The target was a eukaryotic KOW domain-containing protein.

Target sequence: MTKVNQSLHSSRRKSRKAHFSAPSSVRRTIMSAPLSKELREKYNVRSIPIRKDDEVTVVRGSNKGREGKVTSVYRLKYVIHIERVAKEKSNGQSVPIGVHPSKVVITKLKLDKDRENILERIKTGRENAAKKE

Starting nanobody, numbered sequentially rather than by an antibody scheme: QVQLQESGGGVVGPGGSLRLACAFSGRSLSDFAVAWFRQTPGEERDFVAAINMFGGFTSYGDFVEGRFTITRDNAKNTVNLQMNFLKPEDTADYYCAAFDFSGDDGDTIYWGQGTQVTVSS

In silico complex, binder last:
Amino acid sequence: MTKVNQSLHSSRRKSRKAHFSAPSSVRRTIMSAPLSKELREKYNVRSIPIRKDDEVTVVRGSNKGREGKVTSVYRLKYVIHIERVAKEKSNGQSVPIGVHPSKVVITKLKLDKDRENILERIKTGRENAAKKE
Amino acid sequence: QVQLQESGGGVVGPGGSLRLACAFSGRSLSDFAVAWFRQTPGEERDFVAAINMFGGFTSYGDFVEGRFTITRDNAKNTVNLQMNFLKPEDTADYYCAAFDFSGDDGDTIYWGQGTQVTVSS
């Protein structure tokens, strides 16, 4: 048994701060950003879960055009903080602006062994999708 | 504005296969990360599989154990779940969910109506 299309009902429940049930693996998967054209050609990978120390450019939203290194990844809030992407408070302190990773493009990847393994996993997944289900 | 419709459910014997599809209408699949969940009566929804907005990164619930594959087909505006080696414990209602990032926050989730999968012993 299924309910009628409930996009409003589902949105209403989730809007009441009900997004609590998403597992960490789902949150990681949705916290992905596209690679720049140069990086896509270099690695044959279109996107990757964002991480601290990646360098990004904001390409959508009110902060479009700003760029910097990712300083924090907040998976519970679905935002990242980017170096020098902040607003000034009235007391002069700088407060980071949260940006969703889907609104940025990664221009330099933070690489280590784990990241190289993730890149290979993503490349393999594209190859498997191309071979059909 | 966006609507999700699951299909491909049905009854199958143990060890069998089914291919579920989640069809998007009203908006492009490219705007969403997508996940499949399943639910049995009286229980919360269990995570089955997820695929990122851009298609390259996937994740699976532990119980999947390599038996299912999630894919996106942007040309058909669908997300598919190929389910192989099905077991009776896979019997559930299967739902696709789309995570919308085009708005001001990322906690808007659209759900389909579900498709029933029954694996008879």
């Amino acid at each position: 048994m299924t309910k009628v299309n409930q996009s409003l009902h589902s949105s209403r429940r989730k809007s009441r701060k009900a997004h609590f049930s998403a597992p960490s693996s789902v949150r990681r998967t949705i916290m992905s950003a596209p690679l720049s054209k140069e990086l896509r050609e270099k690695y044959n990978v279109r996107s990757i879960p964002i991480r601290k120390d990646d360098e990004v450019t904001v390409v959508r939203g009110s902060n479009k055009g700003r760029e910097g290194k990712v300083t924090s990844v907040y998976r519970l809030k679905y935002v990242i903080h980017i170096e020098r992407v902040a607003k000034e408070k009235s007391n002069g302190q700088s407060v980071p602006i949260g940006v969703h990773p889907s609104k940025v493009v990664i221009t330099k990847l933070k690489l280590d062994k784990d990241r190289e393994n993730i890149l290979e996993r993503i490349k393999t997944g594209r190859e498997n999708a191309a071979k059909k289900e | 504005q966006v609507q999700l419709q699951e299909s491909g459910g049905g009854v199958v014997g143990p060890g069998g296969s089914l291919r579920l599809a989640c069809a998007f209408s009203g908006r492009s699949l490219s705007d969403f990360a997508v996940a499949w969940f399943r639910q049995t009566p009286g229980e919360e929804r269990d995570f089955v599989a997820a695929i990122n907005m851009f298609g390259g990164f996937t994740s699976y619930g532990d119980f999947v154990e390599g038996r299912f594959t999630i894919t996106r087909d942007n040309a058909k505006n669908t997300v598919n779940l190929q389910m192989n080696f099905l077991k009776p414990e896979d019997t559930a209602d299967y739902y696709c969910a789309a995570f919308d990032f085009s708005g001001d926050d990322g906690d808007t989730i659209y759900w389909g109506q579900g498709t029933q999968v029954t694996v008879s012993s």

All structures and outcomes described here were predicted, not measured, and real binding may differ.

In the computational screen, the binder substitution G103→L was predicted to leave binding about unchanged. The glycine, in CDR3, had only grazed target K103, and the leucine found no lasting contact as the binder shifted. The added hydrophobic surface apparently had nothing to bury itself against, and the starting nanobody remained the current lead.

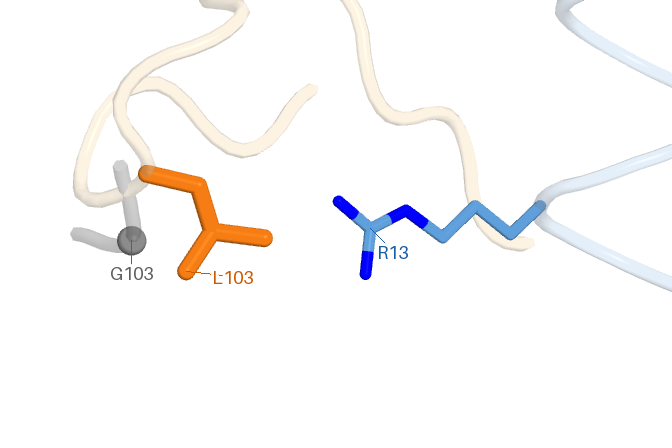
G103→L near target R13, with the old side chain in gray, the new one in orange and target residues in blue. Dashes in these pictures mark polar contacts in a single prediction; the text goes by what most predictions agree on, which may be fewer bonds.

As for G55→Q, T58→G and G103→Y, this mutant was expected to bind far more loosely than the current lead. In CDR2, G55 had made no steady contact, while the backbone of T58 had hydrogen-bonded to target R121. The mutant could not be placed reliably on the target, so its contacts were unknown. Removing one glycine and adding another may have altered the shape of CDR2, but no single substitution could be blamed.

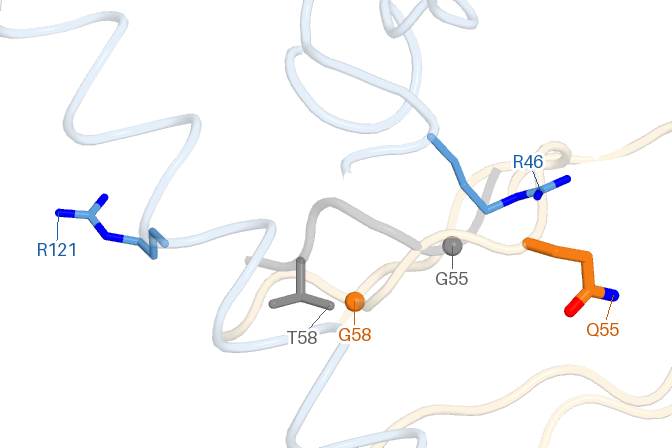
G55→Q and T58→G, with target R46 and R121.

Relative to the current lead, F99→L with D107→N made the modelled interaction weaker. Both lay in CDR3, where F99 had rested against target V26 and I30 and D107 had lacked a steady partner. No dependable binding geometry emerged. A smaller leucine might cover that hydrophobic helical surface less well, although its effect was not separated from that of D107→N.

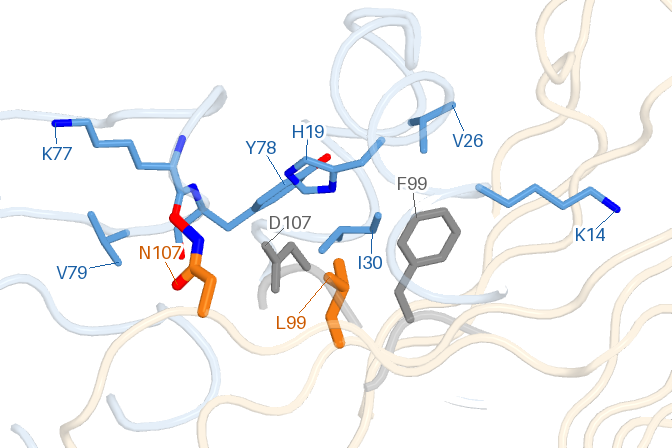
F99→L and D107→N, with target residues including V26, I30 and Y78.

N52→R alone was predicted to weaken binding greatly. This CDR2 asparagine had fitted against target T29 and S32 and hydrogen-bonded to target S32 and S47. With arginine, the binder's position became uncertain. The long, positively charged side chain was probably a poor fit where a short one had met two serines at close range.

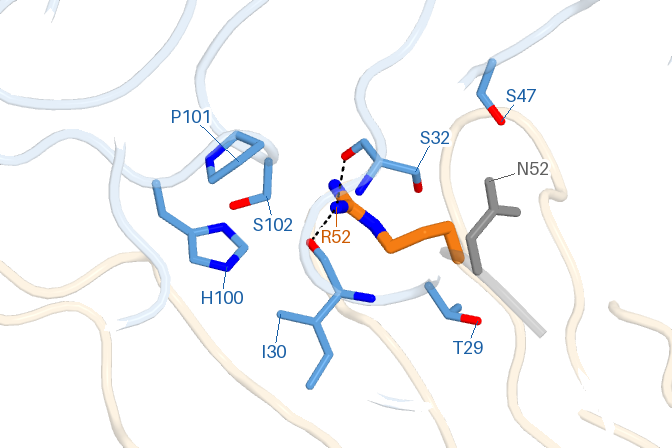
N52→R, with target residues including T29, S32 and S47.

The mutant carrying G56→K, G106→P and Y110→F was expected to hold the target far more loosely. G56 in CDR2 had brushed target S47 and I122. In CDR3, G106 had brushed target Y78, and Y110 had made no steady contact. The new complex was too uncertain to interpret, but lysine adds bulk and proline restricts the backbone, so losing either glycine could have disturbed a loop.

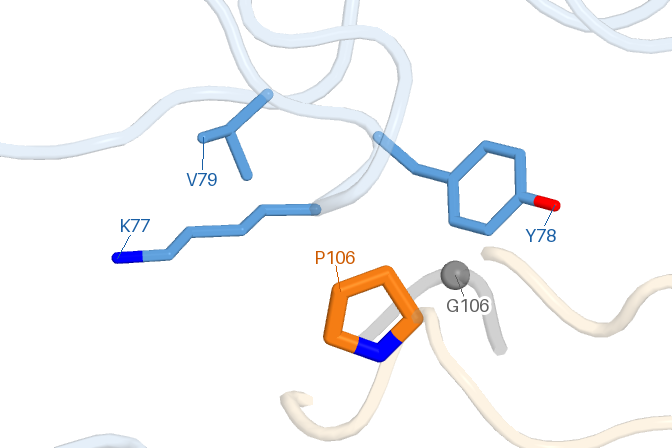
G106→P, with target K77, Y78 and V79.

Compared with the current lead, still the starting nanobody, F57→L with F101→L made the computed interaction neither clearly stronger nor weaker. In CDR2, L57 kept the phenylalanine's contacts with target T29, P49 and I122 but lost I118 and R121. In CDR3, L101 kept target H100 and S102 but lost I30. The binder shifted, and its N52 no longer packed against target S32. Leucine seemed to preserve enough hydrophobic contact, but the pair was not carried forward.

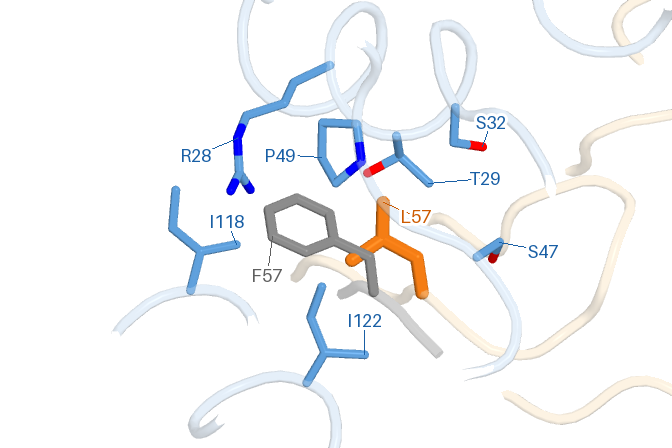
F57→L, with target residues including T29, P49, I118 and I122.

In the screen, F99→W with T108→E was predicted to strengthen binding. The binder moved, and W99 retained the packing against target V26 and I30 while also reaching target Y78, with which it packed and formed a hydrogen bond. Position 108, also in CDR3, had no steady contact before or after. Tryptophan's larger ring system and its NH donor offered a plausible explanation, though neither substitution was tested alone. This mutant became the current lead.

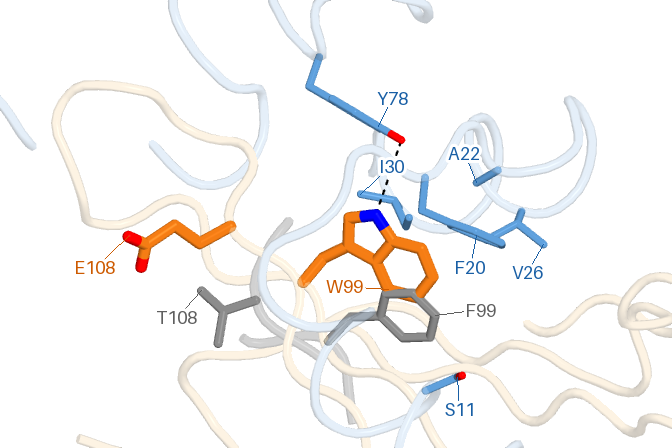
F99→W and T108→E, with target residues including V26, I30 and Y78.

With N52→Y, F54→S and W99→L, the nanobody was expected to bind far more loosely than the new lead. Binder N52 had supplied hydrogen bonds to target S32 and S47, its CDR2 neighbor F54 had lain against target A33, P34, S47 and S102, and W99 had covered target V26, I30 and Y78. No trustworthy arrangement was found. Crowding a polar site while removing two aromatic side chains could have harmed the fit in several ways.

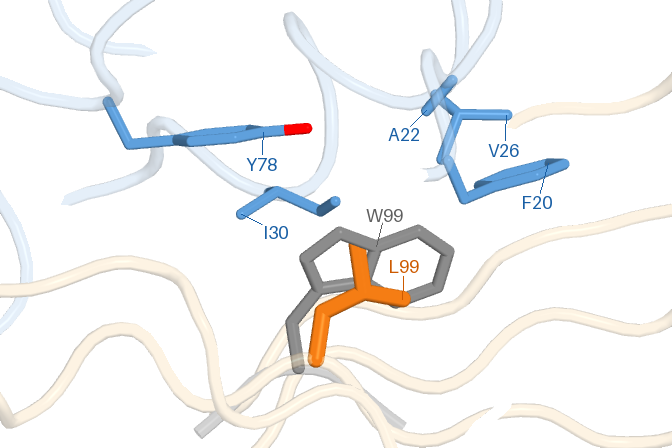
W99→L laid onto the earlier design's pose, with target F20, A22, V26, I30 and Y78.

Relative to the current lead, S59→I with S102→N made the predicted interaction much weaker. Binder S59 in CDR2 had hydrogen-bonded to target T29, whereas binder S102 in CDR3 had only skimmed target K103. Isoleucine is bulkier than serine and lacks its hydroxyl, which suggested a cause, but the mutant's placement was unreliable and S102→N may also have contributed.

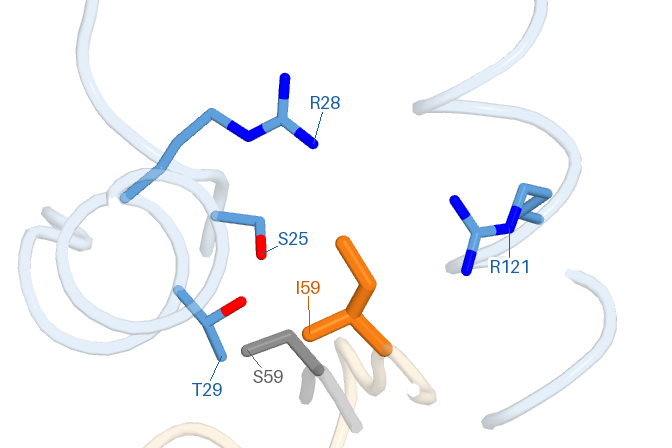
S59→I, with target S25, R28, T29 and R121.

The single substitution N52→D was predicted to strengthen binding. Aspartate, nearly the same shape as asparagine, kept the packing against target T29 and S32 and the hydrogen bonds to S32 and S47. Elsewhere, the backbone of binder G56 gained a hydrogen bond to target S47, while W99 lost its bond to target Y78. The carboxylate may have been a better acceptor for the serines without demanding more room. D52 joined W99 and E108 in the current lead.

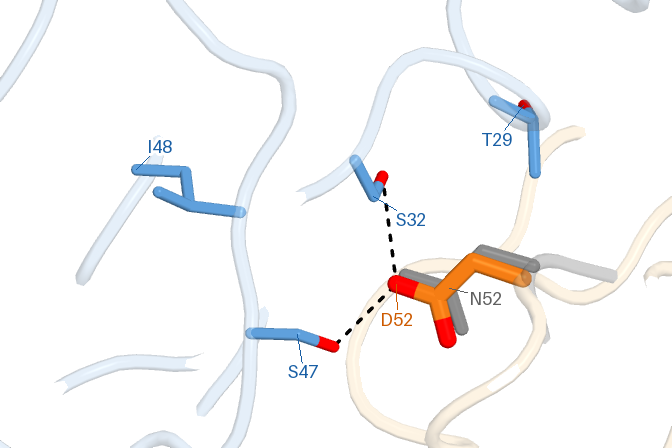
N52→D, with target T29, S32, S47 and I48.

As for A50→S, F54→W and F57→L, all in CDR2, the mutant was modelled as binding far more loosely. S50 added a hydrogen bond to the alanine's contact with target T29. W54 kept target P34, S47 and S102, lost target A33 and made a backbone hydrogen bond to target R46, while L57 lost target R121. The binder shifted, and the bonds from its G56 to target S47 and its S59 to target T29 disappeared. The new hydrogen bonds apparently did not compensate. Since F57→L had been tolerated in another combination, it was not necessarily responsible.

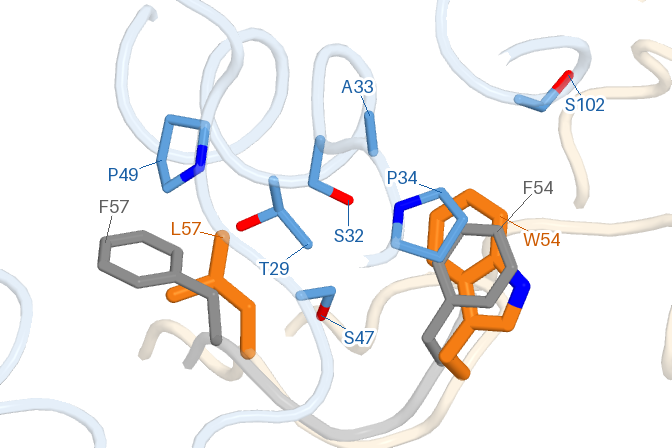
F57→L and F54→W, with target residues including T29, A33, P34 and P49.

Against the current lead, A33→Q, G56→Q and F57→I made the computed interaction much weaker. Binder A33 in CDR1 had touched target I30, the G56 backbone had bonded to target S47, and F57 had lain across target T29, P49, R121 and I122. The mutant had no well-defined placement. Glutamines may have overfilled two tight spaces, or isoleucine may have been a poor replacement for the flat ring.

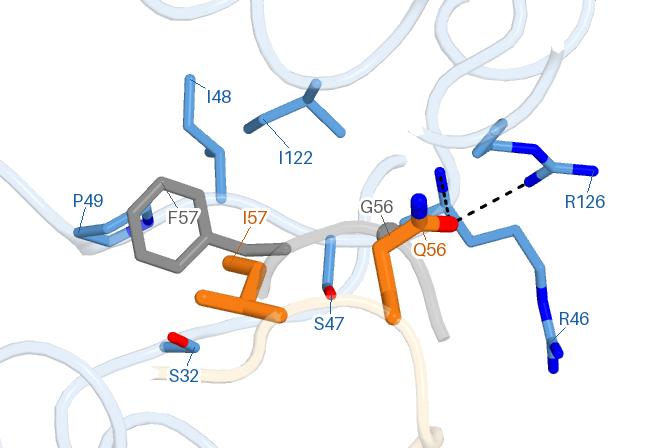
F57→I and G56→Q, with target residues including S47, P49 and I122.

In the screen, D52→L with G56→D was predicted to weaken binding sharply. Both original residues had hydrogen-bonded to target S47, and D52 to target S32 as well. The new contacts could not be determined. Leucine's side chain cannot make such bonds, however, and a side chain at position 56 may have strained the loop.

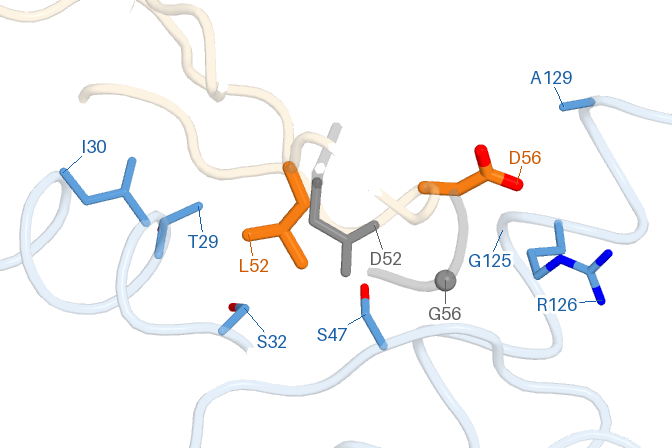
D52→L and G56→D, with target residues including T29, S32, S47 and R126.

With G103→S alone, the nanobody was expected to bind much like the current lead. The glycine's faint contact with target K103 gave way to no steady contact, while binder W99 gained packing against target Y78. As with leucine at this position, no clear benefit followed, and the lead was retained.

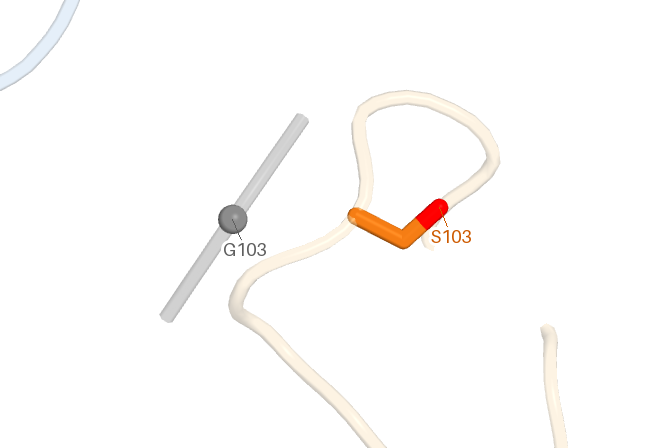
G103→S, with no target residue close enough to be drawn.

Relative to the current lead, L29→A, G103→S and I109→L together made the predicted interaction stronger. Binder position 29 in CDR1 had no steady contact with either side chain. In CDR3, S103 grazed target K103 as glycine had, and L109 packed against target F20 as isoleucine had. These contacts did not explain the gain, and G103→S alone had made little difference. All three substitutions were kept.

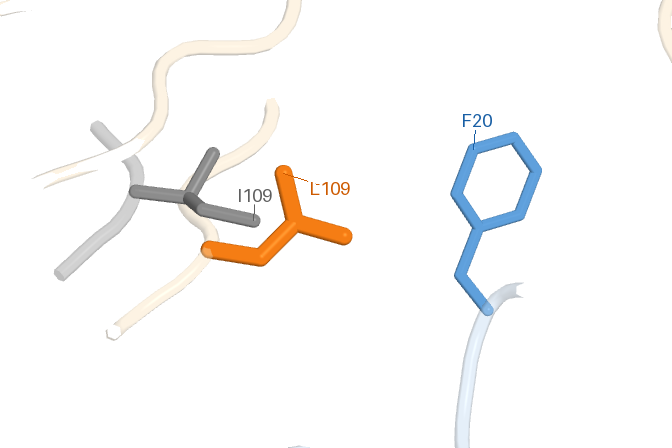
I109→L, with target F20.

This mutant was the best design overall. It carried L29→A, N52→D, F99→W, G103→S, T108→E and I109→L, had a confidently modelled interface, and was predicted to bind far better than the starting nanobody.

Final sequence: QVQLQESGGGVVGPGGSLRLACAFSGRSASDFAVAWFRQTPGEERDFVAAIDMFGGFTSYGDFVEGRFTITRDNAKNTVNLQMNFLKPEDTADYYCAAWDFSSDDGDELYWGQGTQVTVSS

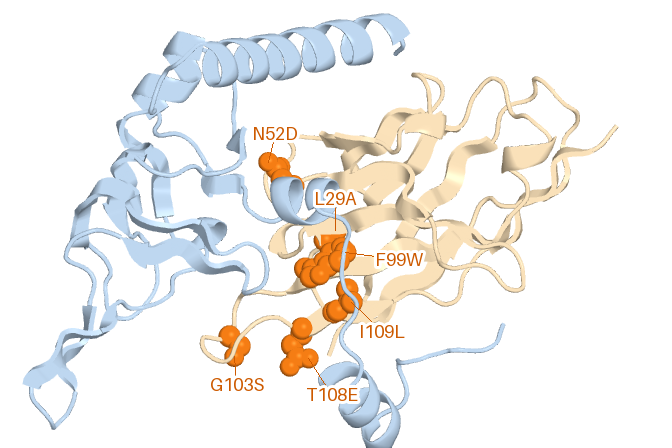
The final complex, with the target in pale blue, the binder in pale orange and the side chains that differ from the start as orange spheres.

The predictions favored a binder with a closely fitted polar center in CDR2. Position 52 called for a short hydrogen-bond acceptor facing target S32 and S47, with aspartate preferred to asparagine. Around it, the best design kept small residues at A33, A50 and G56, a hydroxyl at S59 for target T29, and hydrophobic side chains at F54 and F57 against target P34 and P49, respectively.

In CDR3, the favored design placed a large aromatic residue, W99, against target F20, V26 and I30, supported by binder F101 and L109 and by framework F37, F47 and W111. Its model also showed salt bridges from binder D104 to target K103 and from binder E108 to target R16, although their contributions were not isolated.

The predictions argued most directly against arginine at binder position 52. Less certainly, because the substitutions came in groups, they disfavored leucine or tyrosine there, leucine at 99, and replacement of F54, G56 or S59.